# Fitting a minibinder to a Ramlibacter thermonuclease family protein

A proline set in a strand marks this site on a thermonuclease family protein from Ramlibacter. Around it lie valines, leucines and arginines, and beside them runs a loop with a histidine between further prolines. The binder is a helical miniprotein of 67 residues. All structures and mutation effects described here come from computation, and none has been measured.

Target sequence: MPDSITLPERSCSLPARRATCRLLLALLPLLAPPAWAEPRLLRGVVTHVTDGDSIRVRPADGGAPQAVRLRGIDAPEICQRHGRAARSALQERLLHQPVLLRMHGRDSYERLLADVAAPHTPDLGAWLVAQGHAWAAARGPRGRYAAEQALARSEGRGLWAQPRPLAPREFRRRHGRCA

Starting binder: MEELYLSLMKILNATELKEKNREKAEEFINFLVAKYKKLKENGDDSITMEDLIDFFKFYIEHVKKKE

Computed backbone of the complex, before any changes:
Amino acid sequence: MPDSITLPERSCSLPARRATCRLLLALLPLLAPPAWAEPRLLRGVVTHVTDGDSIRVRPADGGAPQAVRLRGIDAPEICQRHGRAARSALQERLLHQPVLLRMHGRDSYERLLADVAAPHTPDLGAWLVAQGHAWAAARGPRGRYAAEQALARSEGRGLWAQPRPLAPREFRRRHGRCA
Amino acid sequence: MEELYLSLMKILNATELKEKNREKAEEFINFLVAKYKKLKENGDDSITMEDLIDFFKFYIEHVKKKE
């Protein structure tokens, strides 16, 4: 019987097959709620500081630790001059501390790109730049952290104690990645 | 008095902490209030008063565990 052969391949309920398919299509918008449209905050504890702009955070909800890059800054590479000092300064302030992350997506290495607030430091990016531990990533006098960078530079803080500090992007182009 | 400041102080005053940690928590309250004022001055609604209150509660729990 030909109908017997085709029934297993079309295991939809026969009486409702077309109406069922239309109901499933009507439900698709409900199955894709825009979680990506919400402001994304994450509370957690810093478990590791990789370098002056990269940390790992264990979420408060008990999820796996997340790799996080601080948005809007570029710290010296770990093998670059001042790189270890920048990491040490961040580690002293953040390691094992509770933090609030404002997440802005992921970078090209799948790290969470975030603004970071910590106890006594409401904007870690601003603090790092103002202390001369990182460059402001945006250029120009109205860029994010431009005022903090101008302050650090005028006072010779951190990396600005060098007479001609090399930007991390140029360091990477000349010397490659740290081993 | 700011509504955020009063809310955070209420949480702190309901919490028994060692004196040094209470002093640190008071400093943290002042930083959170200042952060909120800057957000409002800039028209930045990405972090609400409730978000900062929740973060302070998380901080307090973390400090209590370490005592």
């Amino acid at each position: 019987m030909p109908d017997s052969i085709t029934l297993p391949e079309r295991s939809c309920s026969l009486p409702a097959r077309r109406a069922t398919c239309r109901l499933l299509l009507a439900l698709l918008p409900l199955l894709a709620p825009p979680a990506w449209a919400e402001p994304r905050l994450l509370r957690g504890v810093v478990t590791h500081v990789t370098d002056g702009d990269s940390i790992r955070v264990r979420p408060a909800d008990g999820g796996a630790p997340q790799a996080v890059r601080l948005r809007g800054i570029d710290a010296p590479e770990i093998c670059q001059r001042h790189g270890r000092a920048a990491r040490s300064a961040l580690q002293e302030r953040l390691l094992h501390q509770p933090v609030l992350l404002r997440m802005h997506g992921r970078d090209s290495y799948e790290r969470l790109l975030a603004d970071v607030a910590a106890p006594h430091t409401p904007d870690l990016g601003a603090w790092l730049v103002a202390q001369g531990h990182a460059w402001a990533a945006a250029r120009g006098p109205r860029g994010r952290y431009a005022a903090e960078q101008a302050l650090a530079r005028s006072e010779g803080r951190g990396l600005w104690a060098q007479p001609r500090p090399l930007a991390p992007r140029e360091f990477r182009r000349r010397h490659g990645r740290c081993a | 008095m700011e509504e955020l400041y009063l809310s955070l102080m209420k949480i702190l005053n309901a919490t028994e902490l060692k004196e040094k940690n209470r002093e640190k928590a008071e400093e943290f309250i002042n930083f959170l209030v200042a952060k909120y004022k800057k957000l409002k001055e800039n028209g930045d609604d990405s972090i609400t008063m409730e978000d900062l209150i929740d973060f302070f509660k998380f901080y307090i729990e973390h400090v209590k565990k370490k005592e």

At the start, the binder's third helix gathers Phe55, Phe58, Tyr59 and His62 around that proline, target Pro98. Its second helix presents Phe28, Phe31 and Lys35 to the target loop from Pro119 to Pro122. Each trial makes one mutation in the reference, meaning the best design so far.

## The strand face and the binder's ends

What does E67Q do at the binder's C-terminus? It is predicted to be harmless, though no real gain, so the reference stays. Neither glutamate nor its neutral counterpart glutamine holds a lasting contact with the target. Elsewhere, binder Phe31 picks up target Pro122, with no evident benefit.

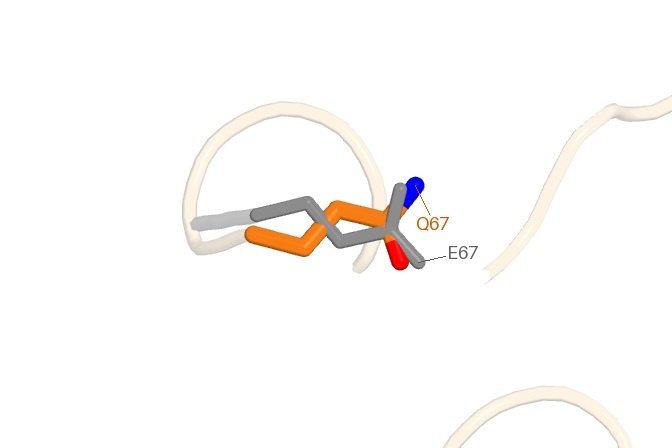
E67Q has no target residue near enough to draw; close-ups show the old side chain in gray, the new in orange and any target residues in blue. The close-ups each come from a single predicted structure, whose polar contacts are dashed; the discussion ignores those that don't recur across predictions.

How does I47Q fare, in the loop before the binder's third helix? It is predicted to impair binding severely. Ile47 rests against target Arg102, whereas the glutamine variant cannot be placed reliably on the target. Arginine has a hydrocarbon stem beneath its charged tip, and isoleucine probably suits that stem better than a polar amide does.

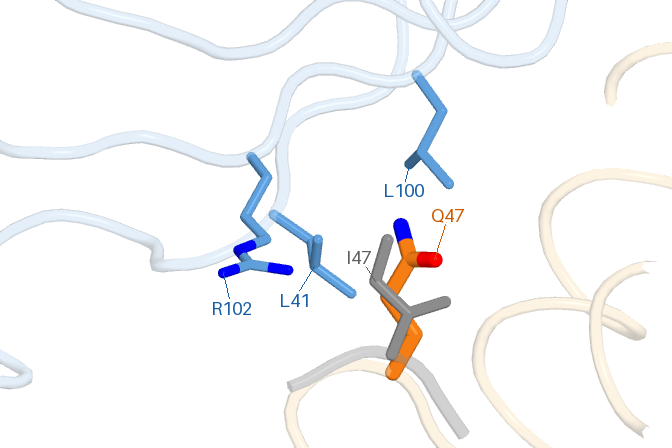
I47Q beside target Leu41, Leu100 and Arg102.

What follows when F58W enlarges a ring on the third helix? Predicted binding falls sharply. Phe58 lies across target Arg43, Gly44, Val45, Ala60 and Pro98, and with tryptophan no convincing complex emerges. Glycine's lack of a side chain may leave a shallow hollow that fits a phenyl ring but not the larger indole.

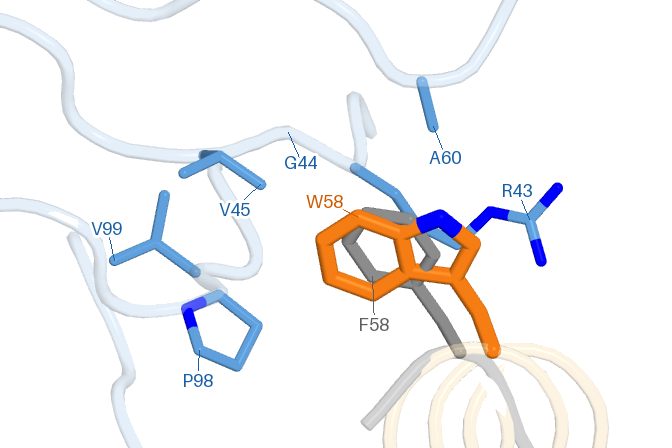
F58W among target Arg43, Gly44, Val45, Ala60 and Pro98.

And H62S, a turn farther along? This mutation is predicted to be very harmful. His62 sits against target Val45 and Pro98 and hydrogen bonds to the backbone of target His96, but with serine the binder's position becomes uncertain. Serine can also form hydrogen bonds, yet is probably too short to replace the ring's reach and surface.

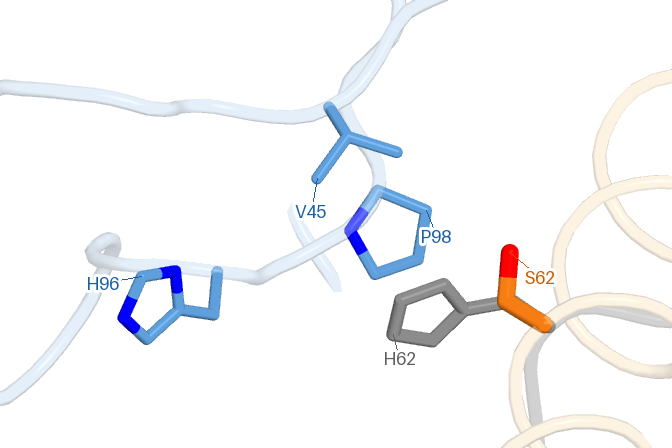
H62S with target Val45, His96 and Pro98.

What comes of E2L, near the start of the first helix? It is predicted to improve binding, and this design becomes the reference. Neither side chain keeps in touch with the target. Binder Phe31 gains target Pro122, but that also happens with E67Q, so the contacts do not explain the improvement.

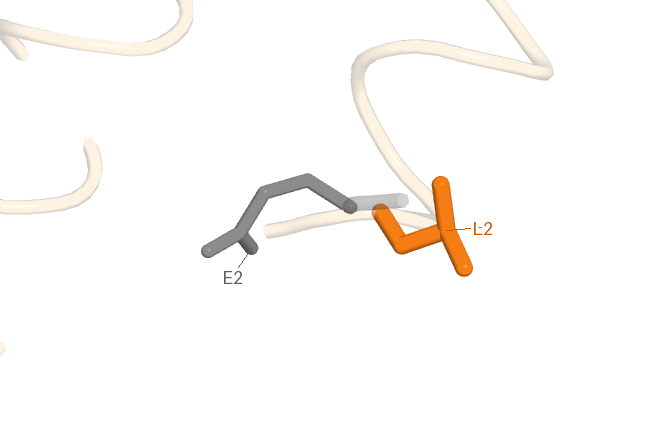
E2L, with no target residue close enough to show.

How does the new reference respond to F58V, which shrinks the side chain? Valine is predicted to impair binding greatly. The ring's spread from target Arg43 across Gly44 to Pro98 gives way to a binder with no dependable placement. A short, branched side chain presumably cannot cover this patch, hydrophobic though it is.

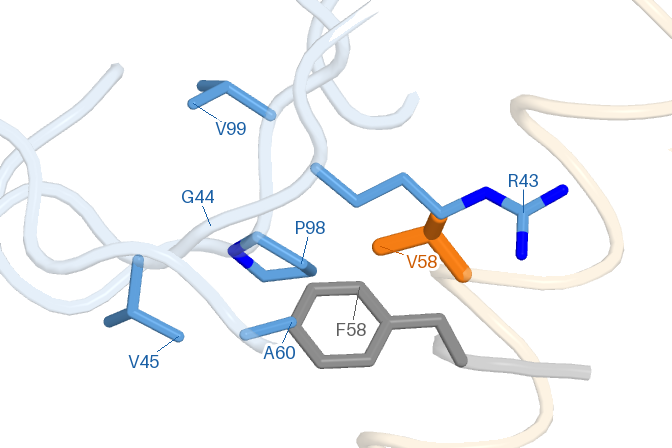
F58V facing target Arg43, Gly44, Val45, Ala60 and Pro98.

What if F55R brings a positive charge to the third helix? The predicted effect is strongly harmful. Phe55 nestles among target Pro98, Val99, Leu100 and Ala117, while the arginine variant finds no clear seat. These neighbours are all nonpolar and probably offer little to repay a charged group for the water it sheds.

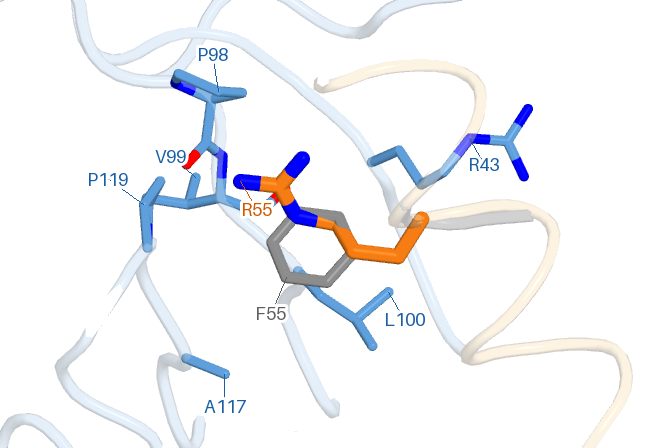
F55R laid onto the earlier design's pose, near target Arg43, Pro98, Val99, Leu100 and Ala117.

## The histidine loop and the neighbouring strands

What happens when F31T trades a ring on the second helix for a small polar group? The mutation is predicted to be helpful and joins E2L in the reference. Thr31 meets target His120 and Pro122, just as Phe31 does. The unchanged partners leave the reason open, though a less bulky, more polar residue may sit more easily against this loop.

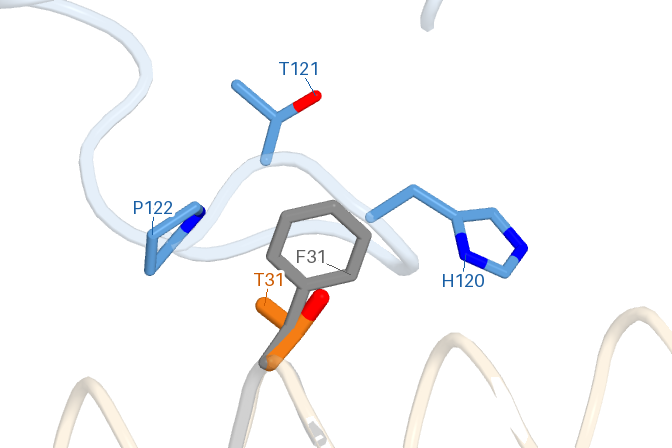
F31T against target His120, Thr121 and Pro122.

Does reversing a charge with K24E, earlier in the same helix, make a difference? Predicted binding is essentially unchanged, and Lys24 stays. Lysine and glutamate each only graze target His120, which suggests that the sign of the charge matters little here.

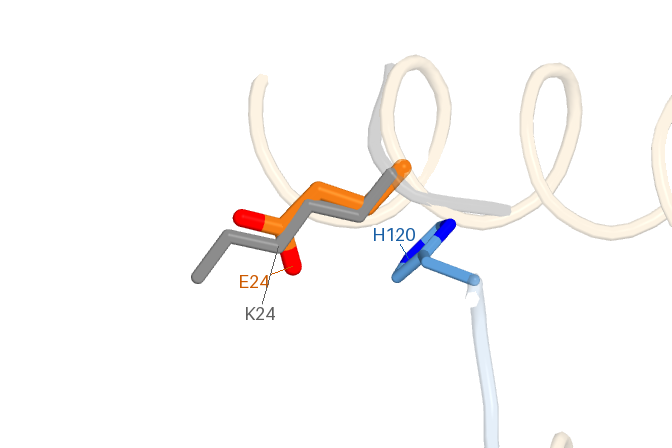
K24E near target His120.

How does F58Q, a flexible polar replacement on the third helix, compare? It is predicted to be highly harmful. Phenylalanine covers the patch around target Gly44 and Val45, and glutamine yields no trustworthy bound arrangement. Its amide likely makes a poor substitute for a broad nonpolar face.

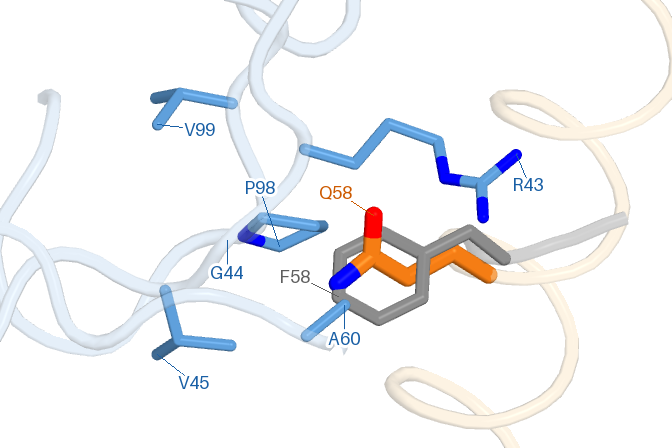
F58Q over target Arg43, Gly44, Val45, Ala60 and Pro98.

What does F55R do now that the reference carries Thr31? Again it is predicted to impair binding severely. Phe55 here reaches target Ala118 as well as its earlier partners, and arginine once more leaves the complex unresolved. The repeat supports the idea that this nonpolar patch is ill suited to a charge.

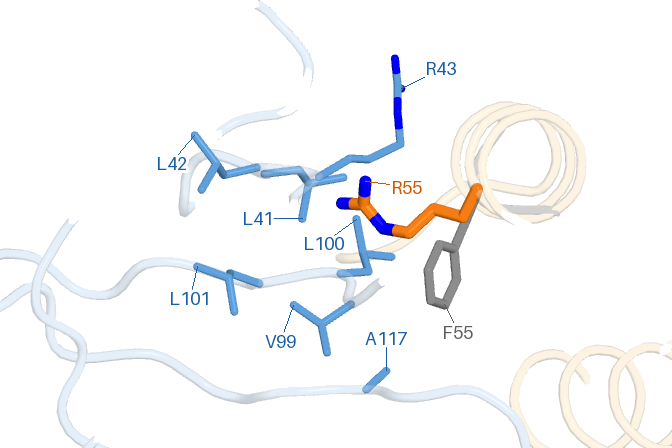
F55R laid onto the earlier design's pose, with target Leu41, Arg43, Val99, Leu100 and Ala117.

Where does D51L, early in the third helix, take the design? It brings a large loss in predicted binding. Asp51 touches target Leu41, and leucine keeps that contact while adding target Leu100, so the contacts do not account for the loss. Aspartate may help the binder's own fold or suit the arginines of this target face, but both ideas are conjecture.

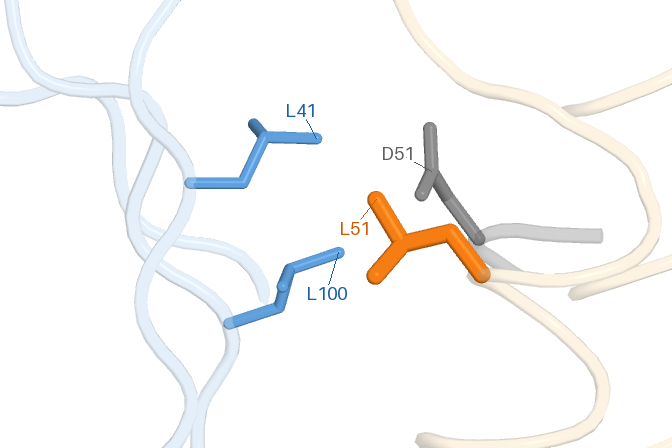
D51L alongside target Leu41 and Leu100.

What about H62I, which puts a branched hydrocarbon in place of histidine? It is predicted to impair binding, though less drastically than serine did in its trial. Ile62 retains target Pro98 but gives up Val45 and the hydrogen bond to the His96 backbone, and binder Phe55 loses target Ala117. Together, the two mutations suggest that histidine serves by combining packing surface with a polar group.

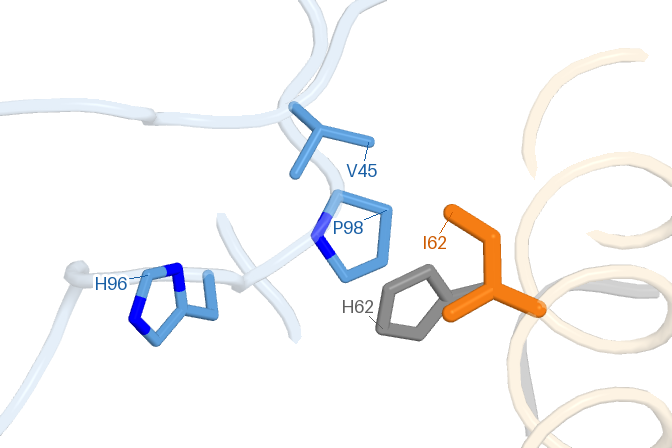
H62I next to target Val45, His96 and Pro98.

## The second and third helices against the target

What results when F28A removes a ring from the second helix? Binding is predicted to improve, and Ala28 is carried forward with Leu2 and Thr31. Phe28 touches target Pro119, whereas alanine meets both Pro119 and His120. Binder Lys24 gains a backbone hydrogen bond to target His120, and Thr31 adds target Pro119 and Thr121, although Phe55 loses target Ala117. The smaller side chain seems to let the helix settle closer to the loop.

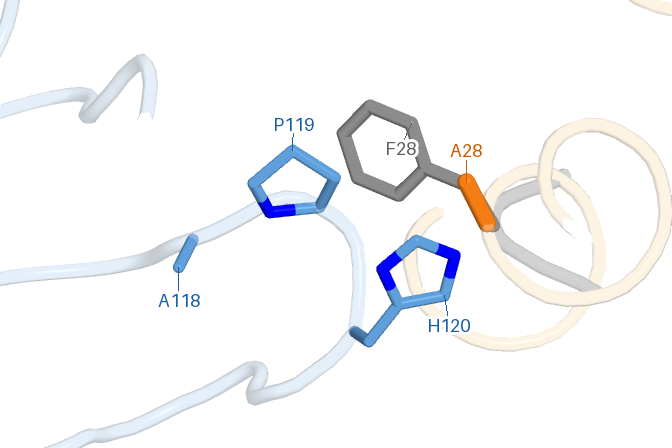
F28A beside target Ala118, Pro119 and His120.

With Ala28 in place, how does F58V behave? It is still predicted to be very harmful. This time there is a complex to inspect, in which valine keeps target Arg43 and Ala60 but misses Gly44, Val45 and Pro98. Binder Ser46, Ile47 and Asp54 gain target Pro39, Leu100 and Arg43, respectively, while Thr31 loses target Thr121. These new contacts apparently cannot make up for the ring.

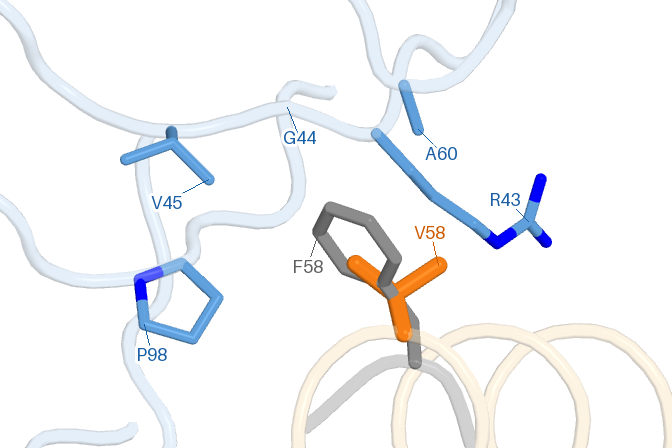
F58V amid target Arg43, Gly44, Val45, Ala60 and Pro98.

What does A28W do with its much larger side chain? Tryptophan is predicted to impair binding greatly. It keeps alanine's partners and adds target Ala118 and Pro122, and binder Phe55 regains target Ala117. However, Lys24 loses its backbone hydrogen bond, and Thr31 parts from target Pro119 and His120. Since alanine also outperforms phenylalanine, bulk here probably props the helix away from the loop.

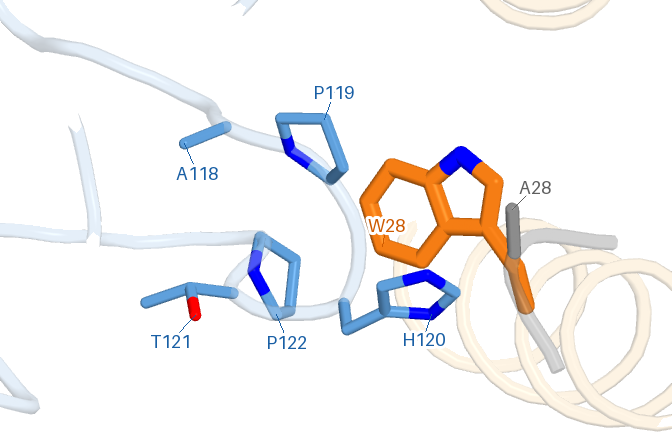
A28W with the target loop from Ala118 to Pro122.

How does T31Q, a longer polar residue on the second helix, turn out? It is predicted to be harmless but brings no advantage, so Thr31 remains. Glutamine holds target His120 and Pro122 while letting go of Pro119 and Thr121, which suggests that those extra threonine contacts are dispensable.

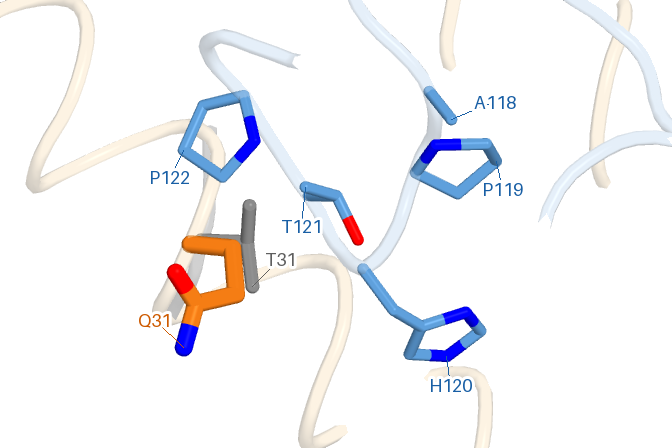
T31Q near target Pro119, His120, Thr121 and Pro122.

## The whole interface

The best design carries E2L, F31T and F28A. It is predicted to bind far better than the starting design, and its interface is modelled with confidence.

Final binder: MLELYLSLMKILNATELKEKNREKAEEAINTLVAKYKKLKENGDDSITMEDLIDFFKFYIEHVKKKE

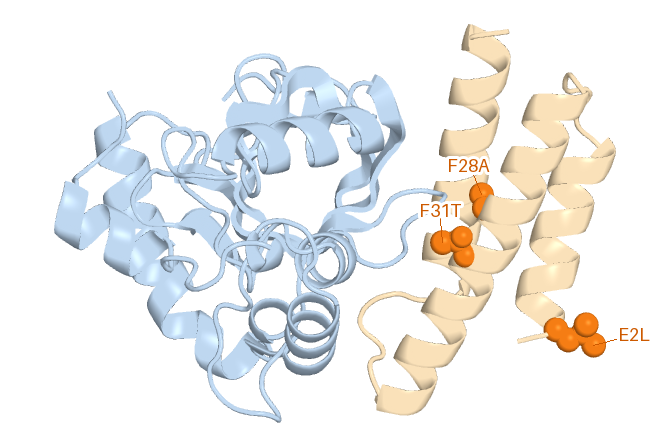
The final complex, with the target pale blue, the binder pale orange and the side chains changed by E2L, F28A and F31T as orange spheres.

On the target's strands, the predictions favor well-fitted rings around Pro98. Binder position 58 prefers phenylalanine to the larger, smaller and polar alternatives tried. Position 55 prefers phenylalanine to arginine, and position 62 does best with histidine, which both packs and reaches the target's backbone. Binder Tyr59 shares this surface but is untested.

Nearby, the predictions favor keeping binder Ile47 against target Leu41 and Arg102, and Asp51 against Leu41. In the final model, target Arg102 also forms a salt bridge with binder Asp44 and a hydrogen bond with Ser46, though no trial probes either. Binder Leu2 is favored without any steady contact.

At the target's histidine loop, the predictions favor less bulk: alanine at binder position 28 and threonine or glutamine at 31, flanked by hydrogen bonds involving binder Lys24 and Lys35. They argue against large aromatic side chains facing this loop, against replacing the rings tested on the strands, and against assuming that an added hydrophobic contact makes a better design.